# Recognizing a mixed polar and nonpolar surface on an NlpC/P60 peptidase

A surface that sets exposed tryptophans and aliphatic side chains beside charged loops poses a double problem. A binder must cover the nonpolar groups while offering partners to the polar groups it shields from water. Here the surface belongs to a gene transfer agent NlpC/P60 family peptidase from Hyphomicrobiales, and its partner is a helical minibinder of 80 residues. Every structure and outcome described is a model's prediction, not an experimental finding.

Target sequence: MPQPDAIVQCARGWLGTPYHHQGSVRGAGCDCLGLIRGVWRALYGPEPEAMPPYSRDWGNATGSETLIAAACRHLVPLGSVSDALAGDVLVFRMRDKGVAKHAGILADGDHMIHAQEGLGVVEVPLGVWWRRRAVAAFRFPDDK

Starting binder: QNISKDEKKIREIYKELIKFLKKEKKKAEKEDDDRAENFEMYIDSLESLFQRGEYDELKKQAKKIRDDFGIPSDKLFKLI

Modelled complex:
């Protein structure tokens, strides 16, 4: 079972990685999903399958929940966002009518580690603005 | 005392950057530009970092925002 502090420490190893769409190379480039994929690889080794290409709008134009679908394939859904603990993945919907298109890893001290366009991978406080937008939470599975 | 001087500088950086970002957010919203949500993220991060006293990260993000958006304010360049 991956320990929450090991997950958070792994994610912190990505701090400063530039933002690149569809990227997942620590220090060179990643997007929000690419960060989570990088942590997966550190915990379990090779990913089960290659990620199919996805648009910069994460399926927003088509109404497709691409990000949530990927999370459901590889992570354990939690019953509520309020159940999330350090090491868990939070997923956000940024527009009322849009798809969920952002994700981050919850850290201790009410912080989140995420890849933000323009900033790369940063650790920021998880305040009311983010919590209002959180729509799903996931946990890294025990079985690897 | 060095904390007080550094905090005054950080507060000025924060004020100037928030002013810029709110203006850009309103412009993006008026144009129905999806970048409005990116500006909202920047604003929330800076406000949260400032309120929690996380000044090292605030300064790092301020520098990246200035560099990425080409903010033409000499005042902001001198503060960062």
């Amino acid at each position: 079972m991956p320990q929450p502090d090991a997950i958070v420490q792994c994610a912190r190893g990505w701090l400063g990685t530039p933002y690149h769409h569809q990227g997942s190379v620590r220090g060179a480039g990643c997007d929000c999903l690419g960060l989570i994929r990088g942590v997966w690889r550190a915990l379990y080794g090779p990913e089960p399958e290659a990620m199919p290409p996805y648009s910069r709008d994460w399926g927003n134009a088509t109404g497709s929940e691409t990000l949530i679908a990927a999370a459901c394939r590889h992570l354990v859904p939690l019953g509520s966002v309020s159940d999330a603990l350090a090491g868990d993945v939070l997923v956000f919907r940024m527009r009322d009518k849009g798809v969920a298109k952002h994700a981050g890893i919850l850290a201790d001290g009410d912080h989140m580690i995420h890849a933000q366009e323009g900033l790369g991978v940063v650790e920021v406080p998880l305040g009311v603005w983010w919590r209002r937008r959180a729509v799903a939470a996931f946990r890294f599975p025990d079985d690897k | 005392q060095n904390i007080s001087k550094d905090e005054k500088k950080i507060r000025e950086i924060y004020k100037e950057l928030i002013k810029f970002l709110k203006k850009e957010k309103k412009k993006a919203e008026k144009e129905d530009d999806d970048r409005a949500e990116n500006f909202e993220m920047y604003i929330d991060s800076l406000e949260s970092l400032f309120q929690r006293g996380e000044y090292d990260e605030l300064k790092k993000q301020a520098k990246k925002i200035r560099d990425d958006f080409g903010i033409p304010s000499d005042k902001l360049f001198k503060l960062i």

The starting binder, which is the first lead, lays helix 2 across the site. Its M41 sits among the target's M94, Q116, W129 and W130, while its E37 pairs with the target's R95 and K101. Mutations always refer to the binder, and each trial starts from the current lead.

## 1. D68→Y

If D68→Y is introduced, the predicted verdict is improved binding. The helix 3 aspartate only grazes target G118, whereas tyrosine rests against it and hydrogen-bonds to target E117. A ring plausibly suits the exposed glycine backbone, and it replaces a negative charge near an acidic residue. Among other gains, binder D34 pairs with target K101. The mutation is kept.

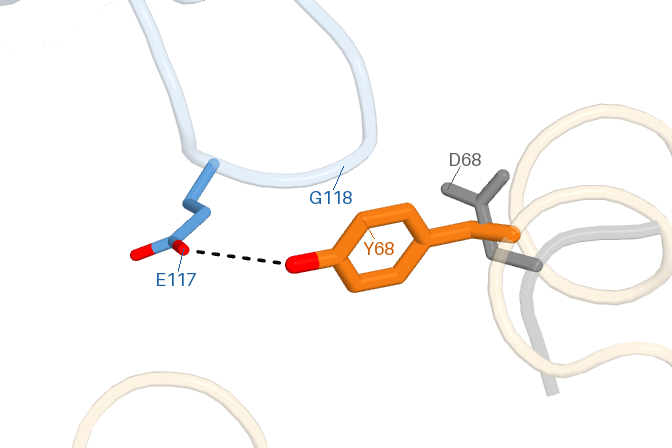
D68→Y beside target E117 and G118, with the old side chain gray, the new one orange and target residues blue. In every panel, a dashed line is a polar contact in that particular model; a bond that most other predictions lack is treated as absent in the text.

## 2. Q61→A

Judged against the current lead, the Q61→A variant's predicted hold is far looser. The helix 3 glutamine lies against target L119, but the alanine variant cannot be placed reliably on the target. Lost packing may contribute, although this contact hardly explains so large an effect. Q61 stays.

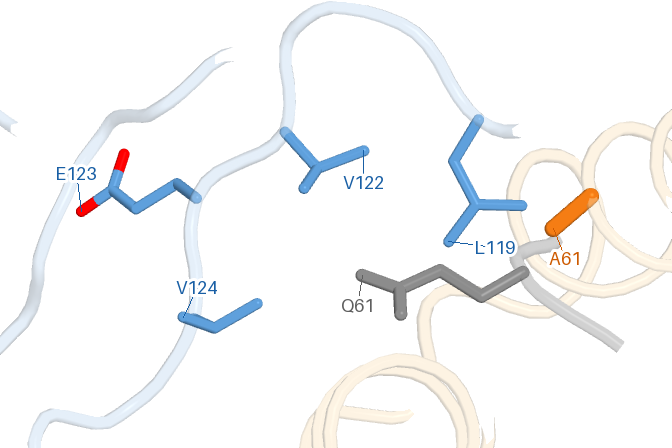
Q61→A beside target L119, V122, E123 and V124.

## 3. D33→E

D33→E is expected to improve binding. Aspartate at this helix 2 position has no lasting contact with the target, while glutamate reaches target R95. The extra methylene probably brings the acid closer to this basic patch. The mutation joins Y68 in the current lead.

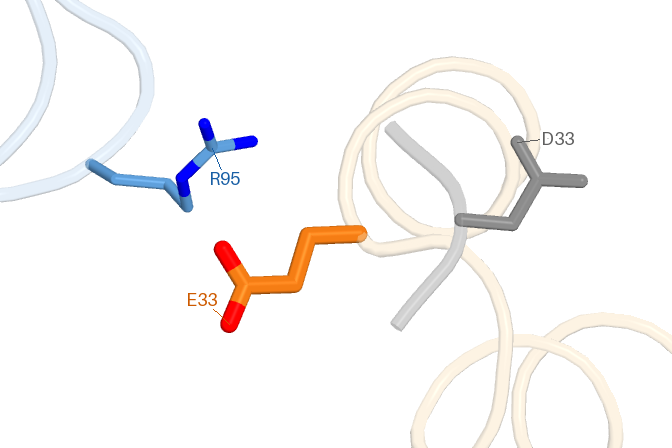
D33→E beside target R95.

## 4. M41→T

If M41→T is made, binding is likely to be far poorer. Threonine still touches target W129 and W130 and forms a hydrogen bond to Q116, but it loses M94. Binder D44 also loses its bond to target W130. A short, branched, polar residue apparently cannot fill the space that flexible methionine occupies. M41 stays.

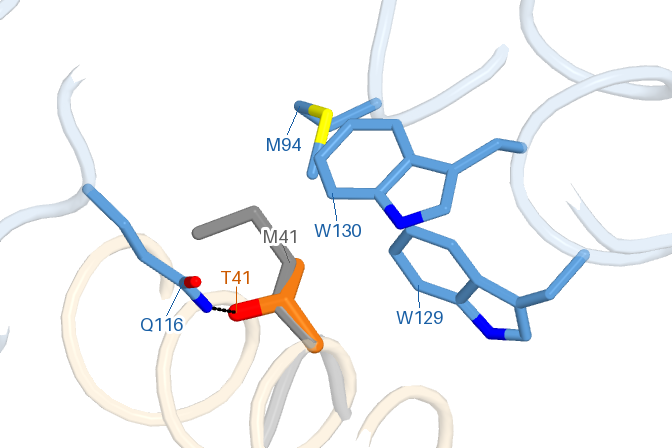
M41→T among target M94, Q116, W129 and W130.

## 5. S48→G and L49→Y

With S48→G and L49→Y, the design is predicted to bind more strongly than the current lead. Both original helix 2 residues lean on target P125. Glycine nearly gives up that contact, while tyrosine keeps it, adds V124 and hydrogen-bonds to the backbone of E123. Binder K64 shifts from target L119 to V122. The ring's broader coverage is an attractive explanation, but this trial cannot apportion credit. Both mutations are kept.

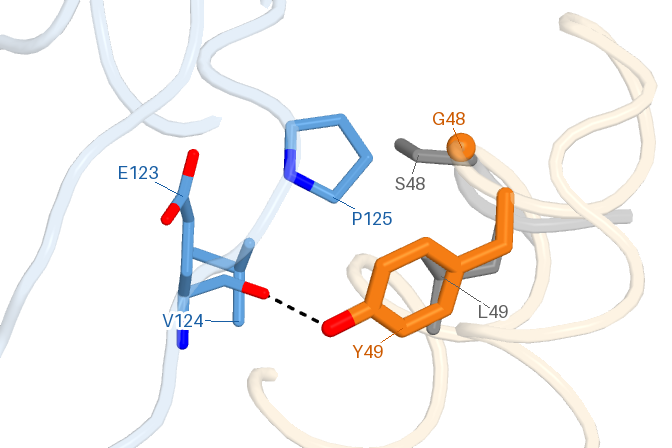
S48→G and L49→Y beside target E123, V124 and P125.

## 6. E37→R and D44→N

For E37→R with D44→N, the computed change in binding is a large decrease. In the current lead, these helix 2 acids engage the target's R95 and K101, and its W129 and W130, respectively. The variant yields no dependable bound structure. Arginine may be repelled by the basic patch, and asparagine may accept the indole's hydrogen bond less well, but their effects cannot be separated. Neither is kept.

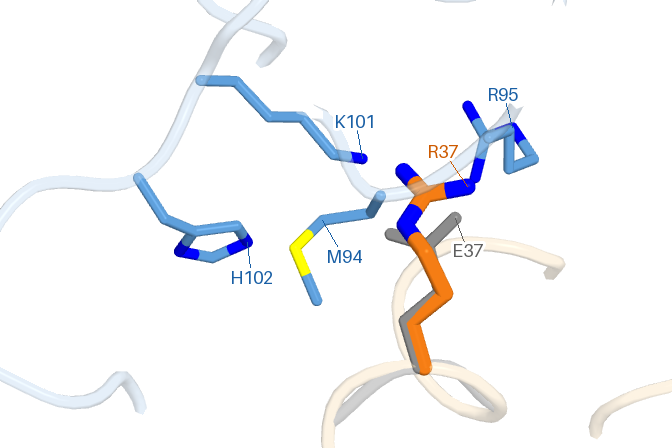
E37→R, overlaid on the earlier design's pose, beside target M94, R95, K101 and H102.

## 7. Y42→F

If Y42→F is introduced, the predicted verdict is essentially no change. This helix 2 ring still lies against target Q116 and L119 but loses its hydrogen bond to the E117 backbone. Binder N38 now bonds to that backbone, which may compensate. The current lead keeps Y42.

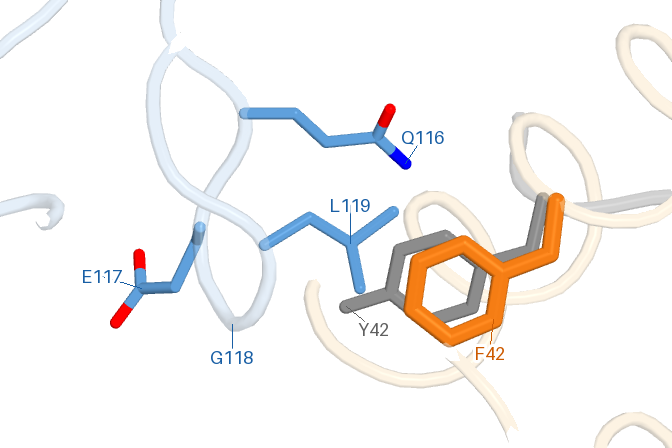
Y42→F beside target Q116, E117, G118 and L119.

## 8. S45→T

Against the current lead, the S45→T variant's modelled hold is neither firmer nor looser. The helix 2 serine touches target V124, whereas threonine hydrogen-bonds to target Q116. The exchange appears roughly even and is not adopted.

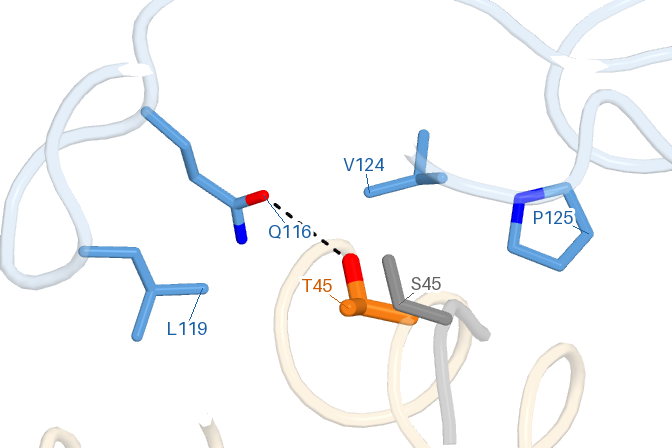
S45→T beside target Q116, L119, V124 and P125.

## 9. E37→D

E37→D is expected to leave binding much as it is. The shorter acid keeps its contact with target M94 and its salt bridge to R95, but no longer reaches K101. A negative charge near R95 may be sufficient here. E37 stays.

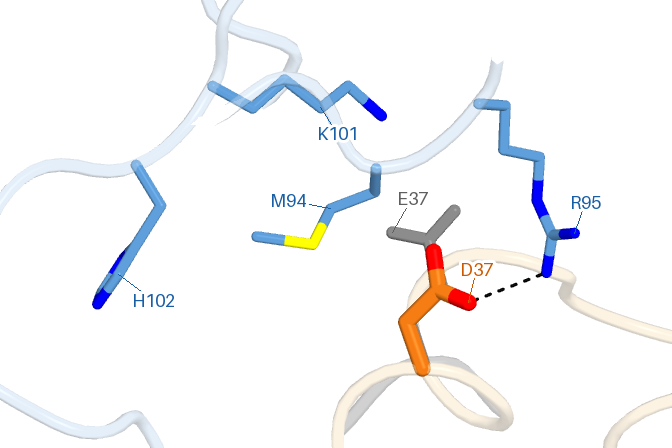
E37→D beside target M94, R95, K101 and H102.

## 10. Y42→F and S45→T

If Y42→F and S45→T are made together, binding is likely to be comparable. Phenylalanine gives up the bond to target E117 and rests on G118 and L119, while threonine again trades target V124 for Q116. These individually neutral mutations show no joint benefit, and the current lead stands.

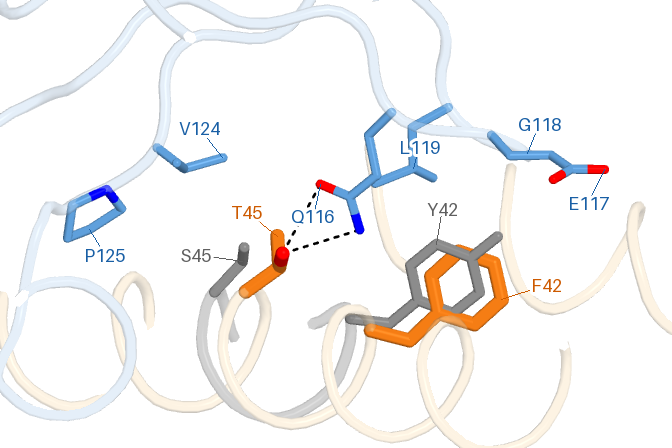
Y42→F and S45→T beside target Q116, E117, G118, L119, V124 and P125.

## 11. K25→L

The K25→L variant is predicted to bind about as strongly as the current lead. Neither side chain makes a persistent target contact from helix 1, which probably explains the indifference. K25 stays.

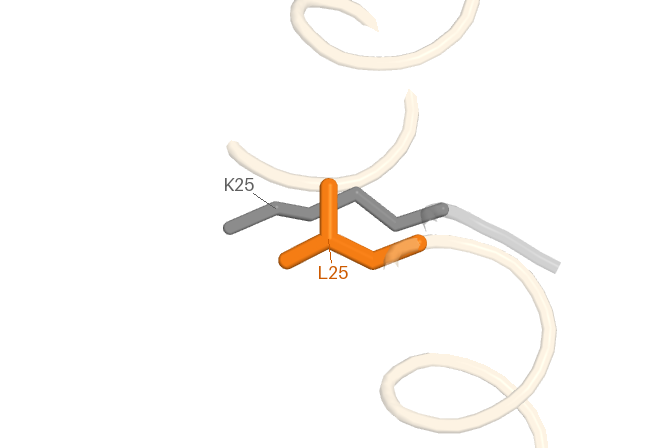
K25→L, with no target residue close enough to draw.

## 12. R52→E

For R52→E, the computed change in binding is a steep decrease. The helix 2 arginine lies on target P125 and hydrogen-bonds to the G109 backbone. Glutamate keeps P125 but bonds instead to target H111, while binder E54 loses its own bond to that histidine. An acid cannot replace arginine as a donor, and repulsion from nearby target D110 may add to the cost. R52 stays.

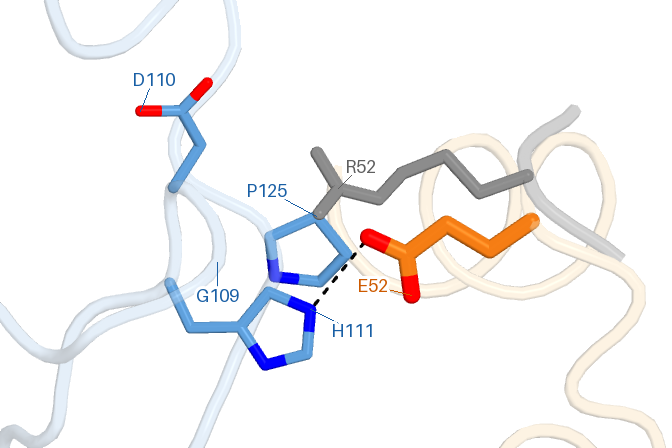
R52→E beside target G109, D110, H111 and P125.

## 13. E57→A

If E57→A is introduced, the modelled verdict is no appreciable change. Neither residue steadily engages the target from this helix 3 position, so there seems to be little to lose. The mutation is not kept.

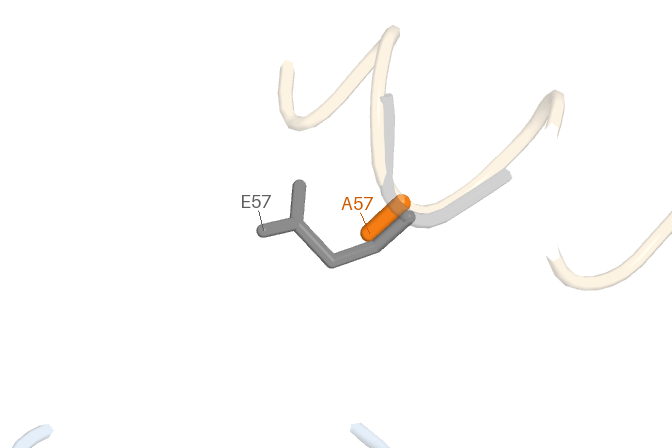
E57→A, with no target residue within drawing range.

## 14. E37→D and Y42→F

Judged against the current lead, the predicted hold with E37→D and Y42→F is about as firm. Aspartate retains only the salt bridge to target R95. Phenylalanine stays against target Q116 and L119, and binder N38 again takes over the bond to the target's E117 backbone. Preserving the charge and the ring appears to be enough. The current lead stands.

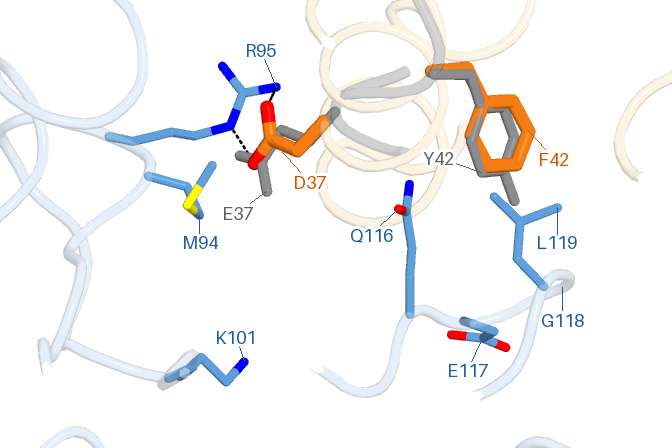
E37→D and Y42→F beside target M94, R95, K101 and Q116 through L119.

## 15. E54→Y and Q61→I

E54→Y with Q61→I is expected to weaken binding greatly. In the binder's loop, glutamate's hydrogen bond to target H111 gives way to a glancing tyrosine contact, and binder R52 loses its bond to target G109. Isoleucine settles against target V122, which Q61 only brushes in the current lead. Disruption of the polar contacts is a plausible cause, though either mutation could be responsible. Neither is kept.

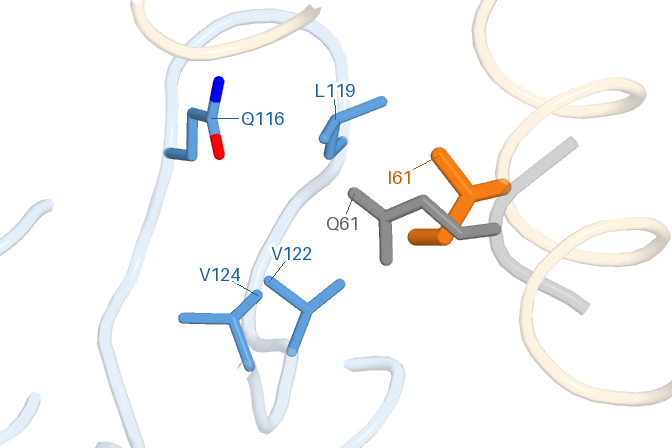
Q61→I beside target Q116, L119, V122 and V124.

## 16. R52→K and E54→D

If R52→K and E54→D are made, binding is likely to be much poorer. Lysine preserves the bond to the target's G109 backbone and adds one to H111, but leaves P125. Aspartate loses the bond that E54 makes to target H111. Both charges are conserved, so reach and shape seem to matter at one or both positions. Neither mutation is kept.

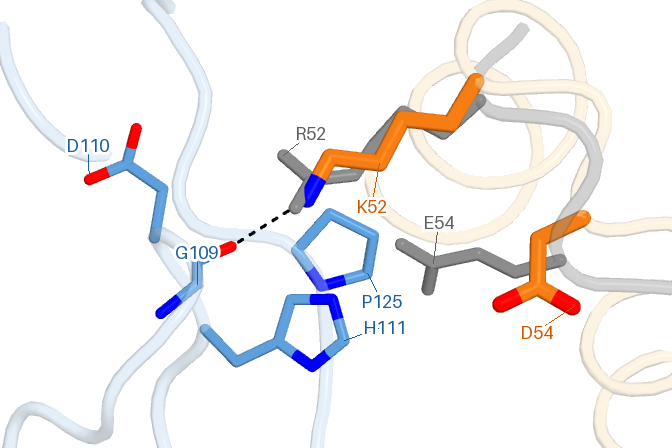
R52→K and E54→D beside target G109, D110, H111 and P125.

## 17. Y55→F

The Y55→F variant is computed to bind about as strongly as the current lead. Neither ring has a regular target contact from helix 3, so the hydroxyl appears to add little to recognition. Y55 stays.

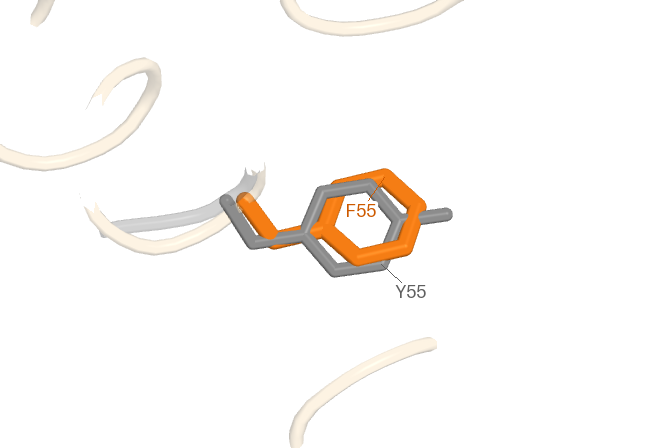
Y55→F, with no target residue near enough to show.

## 18. Y49→Q

For Y49→Q, the predicted change in binding is a decrease. Glutamine still touches target P125 but loses both V124 and the hydrogen bond to the E123 backbone. This single mutation supports a contribution from the tyrosine itself, whose rigid ring probably covers the strand while positioning its hydroxyl. Y49 stays.

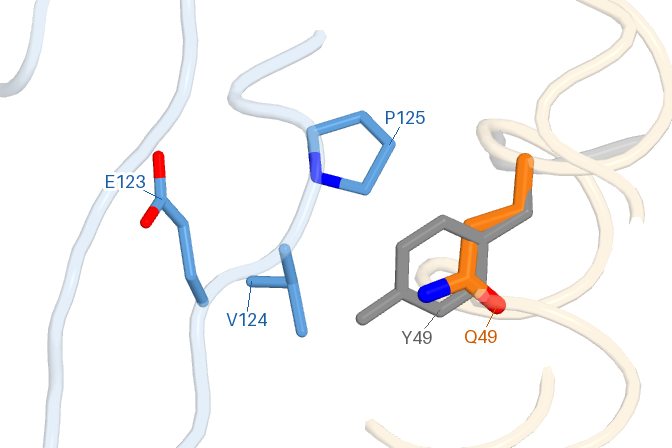
Y49→Q beside target E123, V124 and P125.

## The resulting design and what the site favors

The best design is that of trial 5, carrying D33→E, S48→G, L49→Y and D68→Y. It is predicted to bind far better than the start, and its interface is modelled with confidence.

Final binder: QNISKDEKKIREIYKELIKFLKKEKKKAEKEDEDRAENFEMYIDSLEGYFQRGEYDELKKQAKKIRDYFGIPSDKLFKLI

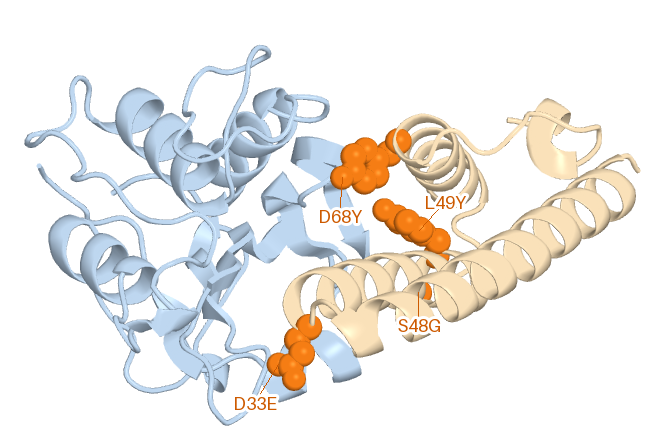
The final complex, with the target pale blue, the binder pale orange and side chains that differ from the start as orange spheres.

The predictions favor a binder whose helix 2 carries most of the interface. At its center, they favor the long, nonpolar M41 against the target's methionine and tryptophans, with binder D44 bonding alongside. Facing target R95 and K101 they favor acids, with glutamate preferred at binder position 33 and either acid accepted at 37. Aromatic rings suit the neighboring loop and strand: tyrosine at binder positions 49 and 68, and tyrosine or phenylalanine at 42. Near target G109 and H111, they favor keeping binder R52 and E54 together.

The same predictions argue against a small polar residue at binder position 41, alanine at 61, glutamine at 49 and an acid at 52. They also disfavor the paired mutations tried at 37 and 44, at 54 and 61, and at 52 and 54, even though that last pair preserves charge. Binder positions 25, 45, 55 and 57 tolerate the substitutions tried, with no predicted gain.